# Reworking a Nanobody Against a Glyoxalase-like Domain Protein

The target is a glyoxalase-like domain-containing protein from Actinomycetota.

Target sequence: MATRLQITFDCWNVHMQCAWWAERLGYDVEDHHEVVQQLLDDGILTPELITTVNGRLAFAEAAAARDPAREGPRLYFQAVPEAKTAKNRLHLDVSRGEVPLDDVVADYVAAGAAFVENGEQPGHRWAVMTDPEGNEFCIQ

Starting nanobody, numbered sequentially along the chain: EVQLVESGGGLVQAGGSLRLSCAASGSISRIYAMGWYRQAPGKQRVVVASIISFGIIIYSNSVKGRFTISRDNAKNTVYLQMNSLKPEDTAVYYCWLLDYDFEEYWGQGTQVTVSS

Structure prediction before any mutation:
Amino acid sequence: MATRLQITFDCWNVHMQCAWWAERLGYDVEDHHEVVQQLLDDGILTPELITTVNGRLAFAEAAAARDPAREGPRLYFQAVPEAKTAKNRLHLDVSRGEVPLDDVVADYVAAGAAFVENGEQPGHRWAVMTDPEGNEFCIQ
Amino acid sequence: EVQLVESGGGLVQAGGSLRLSCAASGSISRIYAMGWYRQAPGKQRVVVASIISFGIIIYSNSVKGRFTISRDNAKNTVYLQMNSLKPEDTAVYYCWLLDYDFEEYWGQGTQVTVSS
């Protein structure tokens, strides 16, 4: 049995990035309200370490999303102070399935991604994109 | 399958010091927070001190200035240095860990008794 993976994004805005990728991939955003409330009641968390997302308590600097089918890797989003300054040397390849490439690209752009360029080899096309925080990924 | 093992409890005279340690072992995910709670006879378990990710440290008001929490990340171990101990500090002290899956783990506790 293969080792399970989790994908972690270093982020400026963890909740925006988490919601965006969850929507794009059909993932569910994890609801941390009850655990955050418990930690507040115990005095472990202070107000600057929490926020509210859609009326529910959340960690200010972390978010996560999960495949409802439990097949894909959990996505974890963590706040970091440094901005992205260079191209990532690891990226996601997002499958388009049977949907035409240009239609998926248009949907992603409408949702806040940026199109960078097409890539091409004989019999194979893909699109290089960036997410809302500039992380490169491919639609293929 | 995380296990927490406390050590360092015992009997001490008022004004004395003890150092508690807690080692985490097993299938440890990335740790969000570690810390110490205590439960005095007939009372609810309450937080004593915690270290949250990125080094943020929280103390209860009753121990500020007397207790110091520290962490050795390489060993997944948290320490509680308890100075100027008072009879009111008598309690079972529990190690606590919250991982990045937001699951809690508790130790079995170690008795600290401060005699007058």

Every structure and every verdict on binding described here was computed; none of it was measured at the bench.

## R30K, Y32L and D101N

The first variant changed three binder residues. In CDR1, Arg30 hydrogen-bonded to the target's Gln78, and Tyr32 lay against Phe59, which sits in a strand. In CDR3, Asp101 formed a salt bridge with Arg74, a loop residue. The substitutions put Lys at 30, Leu at 32 and Asn at 101.

The affinity call, a computed one, was down: this variant ranked below the running best, so the starting design stayed in place. The modelling gave no reliable placement for the new side chains, and their contacts are unknown. One plausible contributor is charge, since Asn is neutral and cannot form a salt bridge with Arg74. The three changes came together, though, and their effects can't be separated.

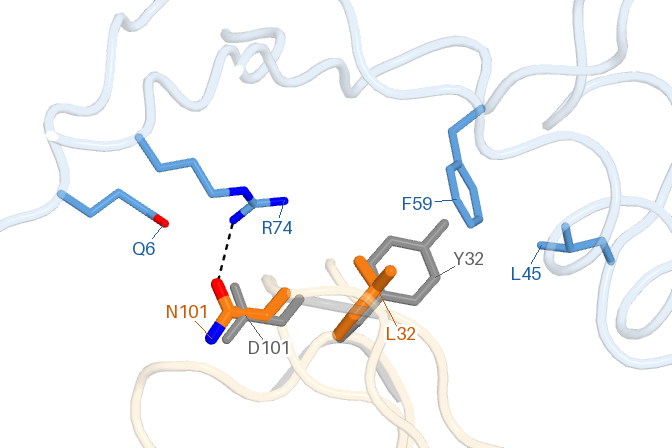
Close-up of D101N and Y32L with target residues Gln6, Leu45, Phe59 and Arg74; the old side chains are gray, the new ones orange and the target's residues blue. Only one of the repeated predictions is pictured each time, with dashes for its possible hydrogen bonds; the text follows the consensus of the predictions, so the two can differ.

## L98F and D101A

Both substitutions fell in CDR3. Leu98 rested on the target's Leu39, a helix residue, and Asp101 held its salt bridge with Arg74. Phe replaced the first and Ala the second.

This was predicted to be a weaker hit than the running best, and the starting design was kept. Again the model settled on no dependable arrangement. Ala has neither charge nor polar group to offer Arg74, which may explain the drop. Whether Phe98 helped, hurt or did nothing is hidden by the pairing.

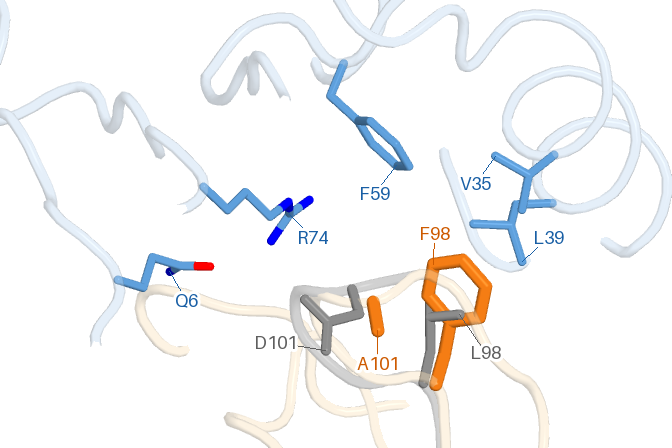
Close-up of L98F and D101A with target residues Gln6, Val35, Leu39, Phe59 and Arg74.

## F102V and E104Y

Phe102, in CDR3, filled a pocket-like patch made by the target's His32, Val35 and Phe59. Glu104, near the end of the same loop, made only marginal contact with Gln38. The variant carried Val at 102 and Tyr at 104.

The pair was scored as destabilizing for binding, a prediction that left the starting design as the running best. No trustworthy contacts were modelled for either new residue. Val is much smaller than Phe and has no ring, so it probably covered less of the patch. The contribution of Tyr104 can't be judged from this variant.

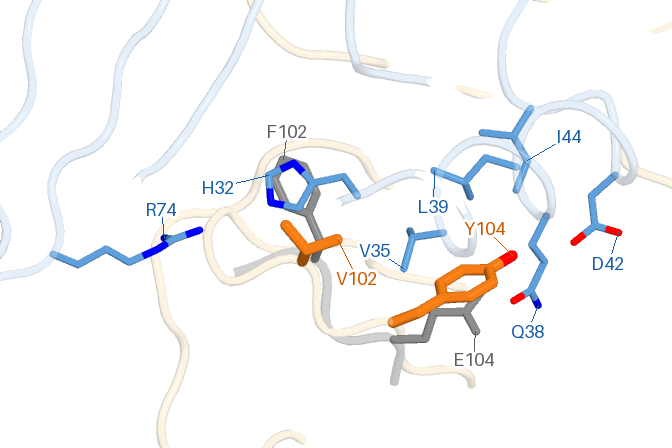
Close-up of F102V and E104Y with target residues His32, Val35, Gln38, Leu39, Asp42, Ile44 and Arg74.

## S50V, W96M and E104N

Ser50, in CDR2, just grazed the target's Ile44. Trp96, in CDR3, covered both Leu39 and Ile44, and Glu104 still had its marginal contact with Gln38. These became Val, Met and Asn.

The triple substitution was predicted to weaken binding and was not carried forward. The new side chains could not be placed with confidence. A likely factor is the exchange of Trp's broad aromatic surface for the slimmer Met, which would cover less of Leu39 and Ile44. That remains an inference, because Val50 and Asn104 arrived in the same variant.

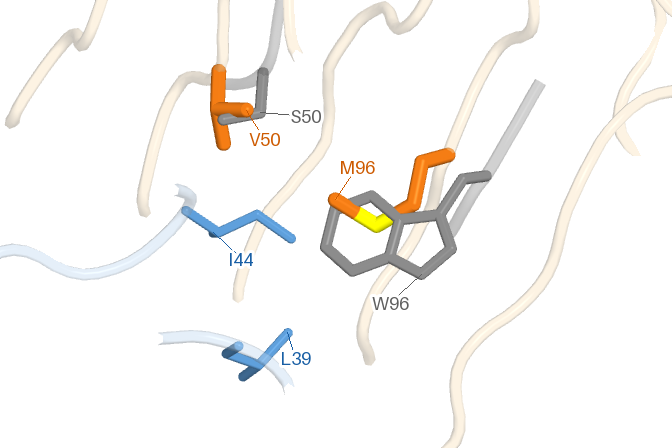
Close-up of W96M and S50V with target residues Leu39 and Ile44.

## S50W and E104Y

This variant returned to two of the same positions with bulkier choices. Ser50, small and lightly touching Ile44, became Trp; Glu104, beside Gln38, became Tyr.

With these two installed, the nanobody was expected to prove an inferior binder, and the starting design remained the running best. The interface was not modelled reliably enough to read new contacts. Trp is far larger than Ser, so crowding near Ile44 is a reasonable suspicion, but the two changes were never separated.

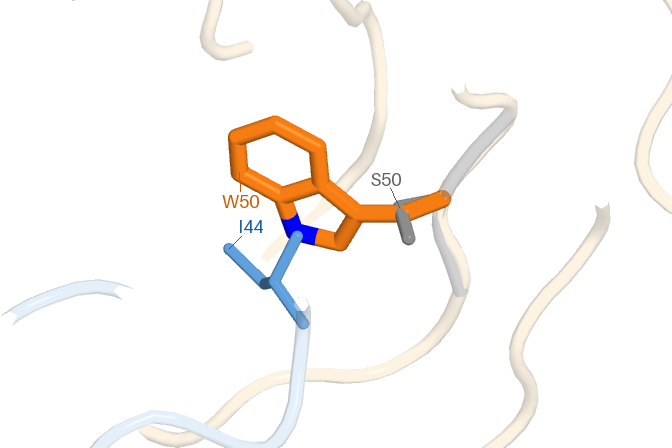
Close-up of S50W, with the variant laid onto the earlier design's pose, and target residue Ile44.

## R30H, I52N and D101N

Here Arg30, hydrogen-bonded to the target's Gln78, became His. Ile52, a CDR2 residue lying on Ile44, became Asn. Asp101, the salt-bridge partner of Arg74, also became Asn.

On the predictions, the combination appeared to compromise binding, and it was dropped. Nothing firm can be said about where the replacements went. Polarity offers one explanation: Asn is a poor match for the aliphatic side chain of Ile44. Losing the charge at 101 could have mattered just as much, and the variant doesn't distinguish them.

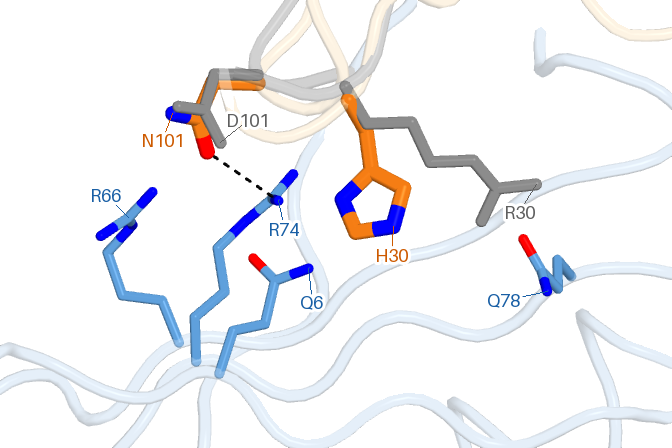
Close-up of D101N and R30H with target residues Gln6, Arg66, Arg74 and Gln78.

## R30K, Y32F and F102L

Two of these substitutions were conservative in character. Arg30, bonded to Gln78, became Lys, keeping its positive charge. Tyr32, against Phe59, became Phe, keeping its ring. The third turned Phe102, set among His32, Val35 and Phe59 of the target, into Leu.

The computed affinity call was down, and the starting design stayed. The model again offered no clear picture of the altered contacts. Leu is greasy like Phe but lacks the flat aromatic ring, which may be what this patch missed. Lys30 and Phe32 can be neither blamed nor cleared.

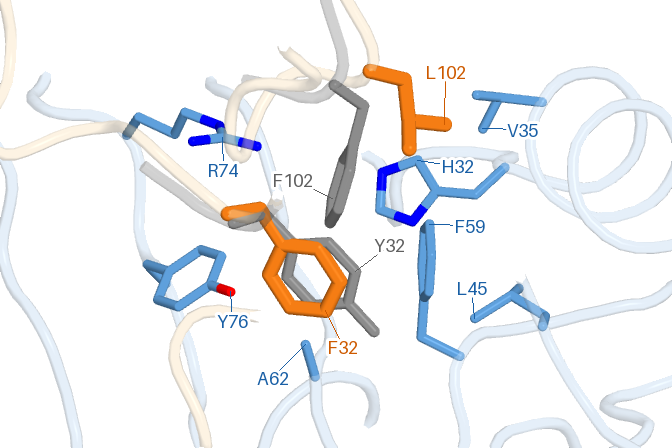
Close-up of F102L and Y32F, with the variant laid onto the earlier design's pose, and target residues His32, Val35, Leu45, Phe59, Ala62, Arg74 and Tyr76.

## D101G

This variant changed one residue only. Asp101, whose negative charge paired with the target's Arg74, became Gly, which has no side chain beyond a hydrogen atom.

It was predicted to be a weaker hit than the running best, so Asp101 was retained. Although the new interface was not resolved with confidence, the substitution stands alone, and the predicted loss belongs to it. The simplest reading is that Arg74 was left without its charged partner. Gly also makes a loop more flexible, which could have added to the cost.

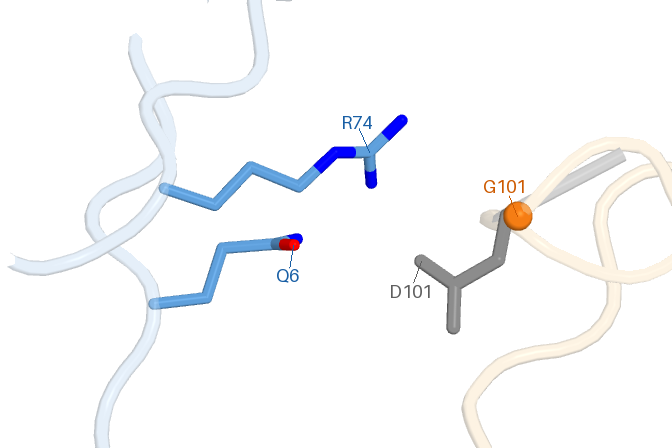
Close-up of D101G with target residues Gln6 and Arg74.

## E104P

Glu104, at the edge of CDR3, touched the target's Gln38 only lightly. Pro, rigid and nonpolar, took its place.

The substitution was predicted to be neutral for binding, and the starting design was kept. Here the contacts could be read, and the nanobody had shifted on the target. Pro104 lay on Leu39. Tyr32 picked up Glu61 and Ala62, and the framework residue Val47 reached Thr46. In exchange, Tyr37 lost its hydrogen bond to Asp42, Ile56 came away from Leu49, and Trp96 from Leu39. The gains and losses probably offset one another.

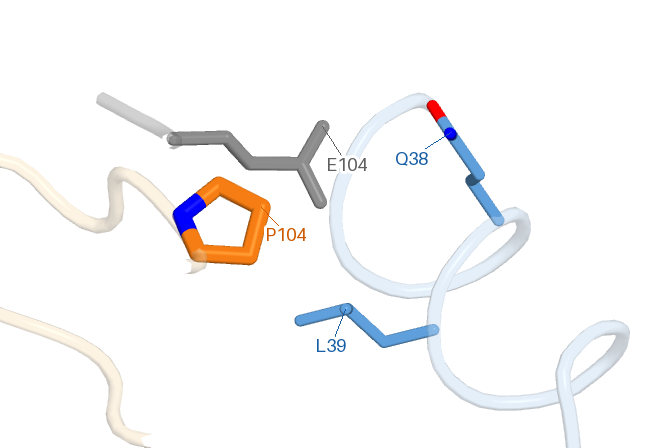
Close-up of E104P with target residues Gln38 and Leu39.

## I52N

Ile52, in CDR2, sat against Ile44, which lies in a loop of the target. Asn is of similar size but polar.

Alone, this substitution was predicted to weaken binding, and Ile52 stayed. The variant's contacts were not modelled dependably. Since size changed little, polarity is the likelier culprit: Asn's amide gains nothing from an aliphatic neighbor and must give up water to sit beside it.

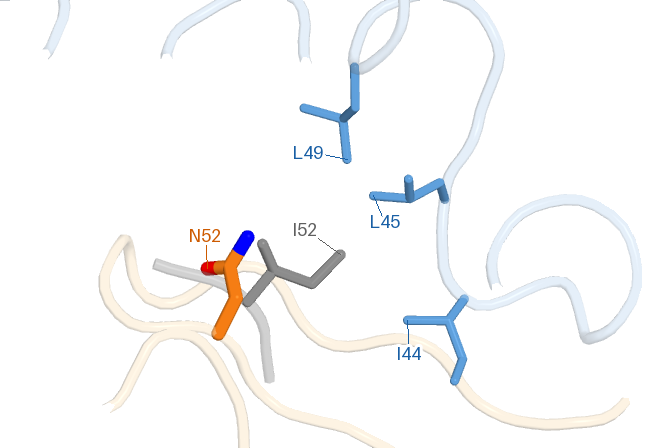
Close-up of I52N with target residues Ile44, Leu45 and Leu49.

## Y32I

Tyr32, in CDR1, stacked its side chain against the target's Phe59. Ile kept the greasy character but removed both the ring and the hydroxyl.

With Ile32 installed, the nanobody was expected to be an inferior binder, and the running best did not change. No confident contacts emerged for Ile32. Because nothing else was altered, the predicted loss can be assigned to this position. An aromatic side chain probably suits Phe59 better than a branched aliphatic one.

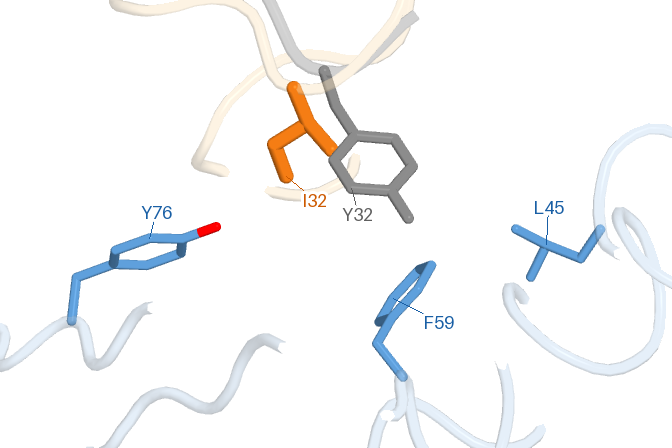
Close-up of Y32I with target residues Leu45, Phe59 and Tyr76.

## L98M

Leu98, in CDR3, covered Leu39 on the target's helix. Met is also hydrophobic, but it is longer and unbranched.

According to the predictions, L98M appeared to boost binding, and it became the new running best. Met98 kept its contact with Leu39 and added Val35, another helix residue. The extra length and flexibility of Met likely let it cover both. This was a single substitution, so the predicted gain is its own.

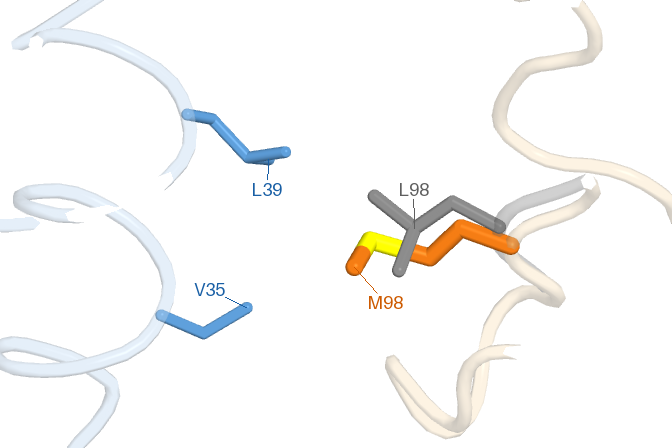
Close-up of L98M with target residues Val35 and Leu39.

## Y32Q, I58Y and W96F

Starting now from the design with Met98, this variant altered three positions. Tyr32, on Phe59, became Gln. Ile58, in CDR2, skimmed Gly43, Ile44 and Thr46 of the target and became Tyr. Trp96, over Leu39 and Ile44, became Phe.

The computed affinity call was down, and by a large margin; the Met98 design was retained. The new contacts could not be read. Gln32 lacks an aromatic ring and Phe96 has a smaller one than Trp, so a loss of aromatic surface may lie behind much of the fall. How much each change cost, Tyr58 included, is unknown.

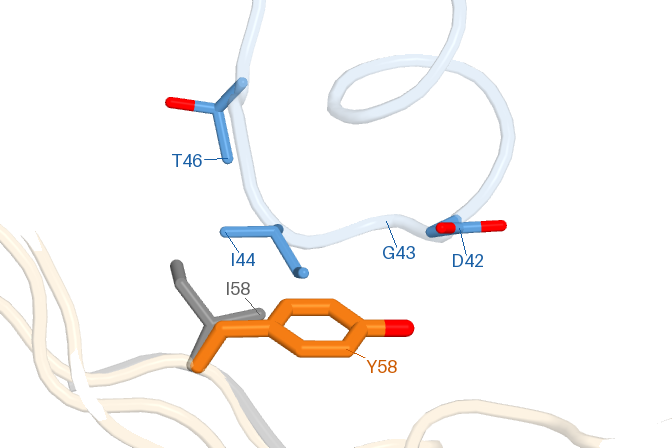
Close-up of I58Y, with the variant laid onto the earlier design's pose, and target residues Asp42, Gly43, Ile44 and Thr46.

## R30N and E104F

In the running best, Arg30 hydrogen-bonded to the target's Gln78 and Glu104 to Gln38. Asn replaced the first and Phe the second.

This was predicted to be a weaker hit than the running best, and it was set aside. Asn30 found no lasting partner. Phe104 settled on Leu39 and Ile44, Val47 moved onto Gly43, and Phe54 reached Gln78 and Val80. Against that, Tyr37 lost its hydrogen bond to Asp42, and Ser50 and Ile52 both left Ile44. The new greasy contacts perhaps failed to repay the polar ones given up, though the two substitutions can't be told apart.

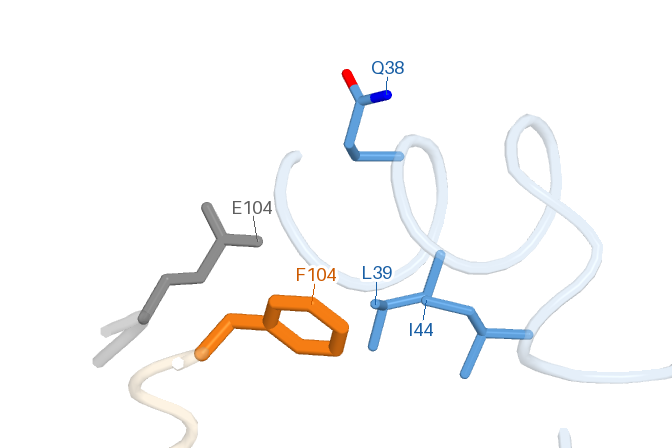
Close-up of E104F with target residues Gln38, Leu39 and Ile44.

## Y32L

Tyr32 was changed again, this time by itself, to Leu. The Tyr had been lying against the target's Phe59.

The substitution was scored as destabilizing for binding, a prediction that kept Tyr32 in the running best. The modelled position of Leu32 was too uncertain to interpret. Leu is hydrophobic but not aromatic, so the likely deficit is the same one suggested for Ile32.

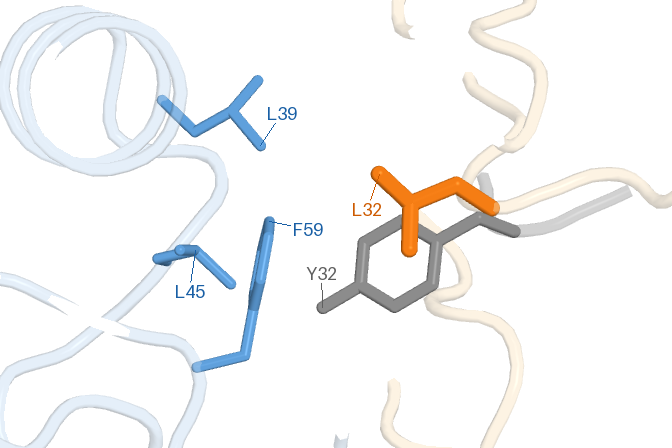
Close-up of Y32L with target residues Leu39, Leu45 and Phe59.

## Y32W and E104N

This variant replaced Tyr32, on Phe59, with the larger aromatic Trp. It also replaced Glu104, hydrogen-bonded to Gln38, with Asn, which is shorter and uncharged but still polar.

The pair was predicted to improve binding and became the new running best. Trp32 kept Phe59 and extended to Leu39 and Leu45. Asn104 preserved the hydrogen bond to Gln38, while Ser50 lost its contact with Ile44. The broader ring system of Trp is a reasonable source of the gain, but Asn104 came with it and may share the credit.

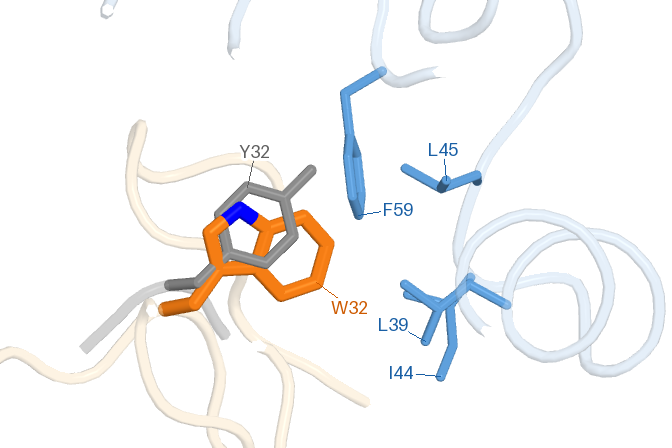
Close-up of Y32W with target residues Leu39, Ile44, Leu45 and Phe59.

## F102L

In the design carrying Trp32, Met98 and Asn104, Phe102 touched the target's His32, Val35, Phe59 and Tyr76. Leu was now tried there alone.

With Leu102 installed, the nanobody was expected to prove an inferior binder, and Phe102 was kept. Leu102 held on to His32, Val35 and Phe59 but lost Tyr76. Farther away, Ile52 came off Ile44, and Asn104 lost its hydrogen bond to Gln38. The missing ring probably explains the lost contact with Tyr76; why the distant contacts went too is unclear.

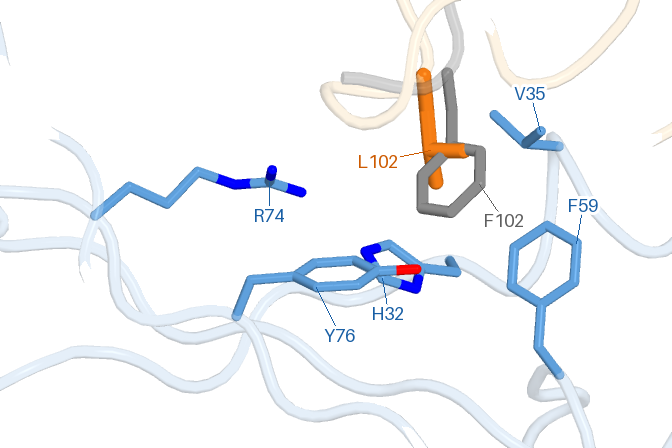
Close-up of F102L with target residues His32, Val35, Phe59, Arg74 and Tyr76.

## R30A, F54N and F102Y

The last variant changed three positions. Arg30, bonded to Gln78, became Ala. Phe54, a CDR2 residue with no steady target contact, became Asn. Phe102, among His32, Val35, Phe59 and Tyr76, became Tyr.

On the predictions, the combination appeared to boost binding, and it was carried forward. Tyr102 kept all four of Phe102's neighbors and added a hydrogen bond to Tyr76. Ala30 and Asn54 made no steady contact. Tyr's hydroxyl, which Phe lacks, is the clearest candidate for the gain, but the other two changes were never tested without it.

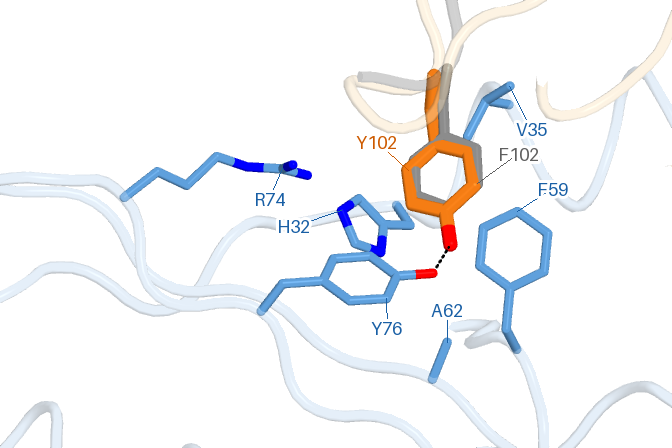
Close-up of F102Y with target residues His32, Val35, Phe59, Ala62, Arg74 and Tyr76.

## The final design

That variant is the overall best, and it is predicted to bind far better than the starting nanobody. It carries R30A, Y32W, F54N, L98M, F102Y and E104N.

Final sequence: EVQLVESGGGLVQAGGSLRLSCAASGSISAIWAMGWYRQAPGKQRVVVASIISNGIIIYSNSVKGRFTISRDNAKNTVYLQMNSLKPEDTAVYYCWLMDYDYENYWGQGTQVTVSS

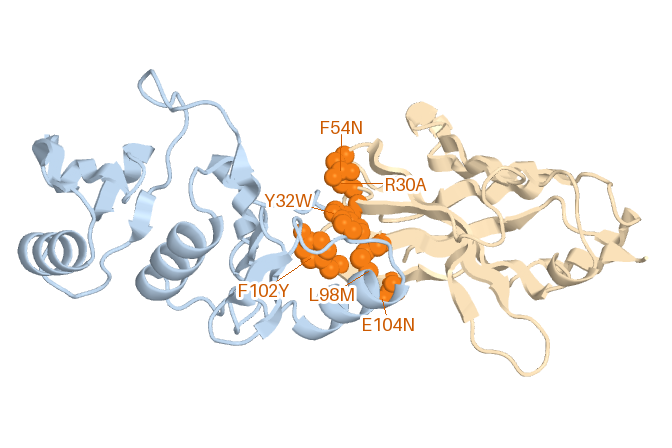
The whole final complex, with the target in pale blue, the binder in pale orange and the side chains that differ from the start as orange spheres.

## What this target wants from a binder

The predictions favor a mostly greasy, aromatic-rich surface with a few well-placed polar contacts. At 32, facing Phe59, they favor a large aromatic. Leu and Ile each lost alone, while Trp gained alongside E104N. At 102, an aromatic again looks best: Leu lost alone, and Tyr, with its hydrogen bond to Tyr76, appeared in a winning combination. Trp96 is probably worth keeping over Leu39 and Ile44, although Met and Phe were tried there only with other changes.

Position 98 favors a long, flexible hydrophobic residue, and Met's gain over Leu was isolated. Position 52 favors a hydrophobic one against Ile44, where Asn lost alone. At 101, a negative charge opposite Arg74 is favored: Gly lost alone, and the variants with Asn or Ala also fell. Position 104 is more forgiving. Pro was neutral, and Asn kept the bond to Gln38 in a winning pair but also appeared in a losing trio. Tyr and Phe appeared only in losing combinations.

Arg30's hydrogen bond to Gln78 seems dispensable, since the best design lacks it, though no substitution there was tested alone. Bulk at 50 is doubtful for the same reason. Tyr37, which bonds to Asp42, and Tyr100, whose backbone bonds to Arg74, were never varied, so their importance is untested. What the predictions most clearly advise against is removing the charge at 101, placing Asn at 52, or trading the aromatics at 32 and 102 for aliphatic side chains.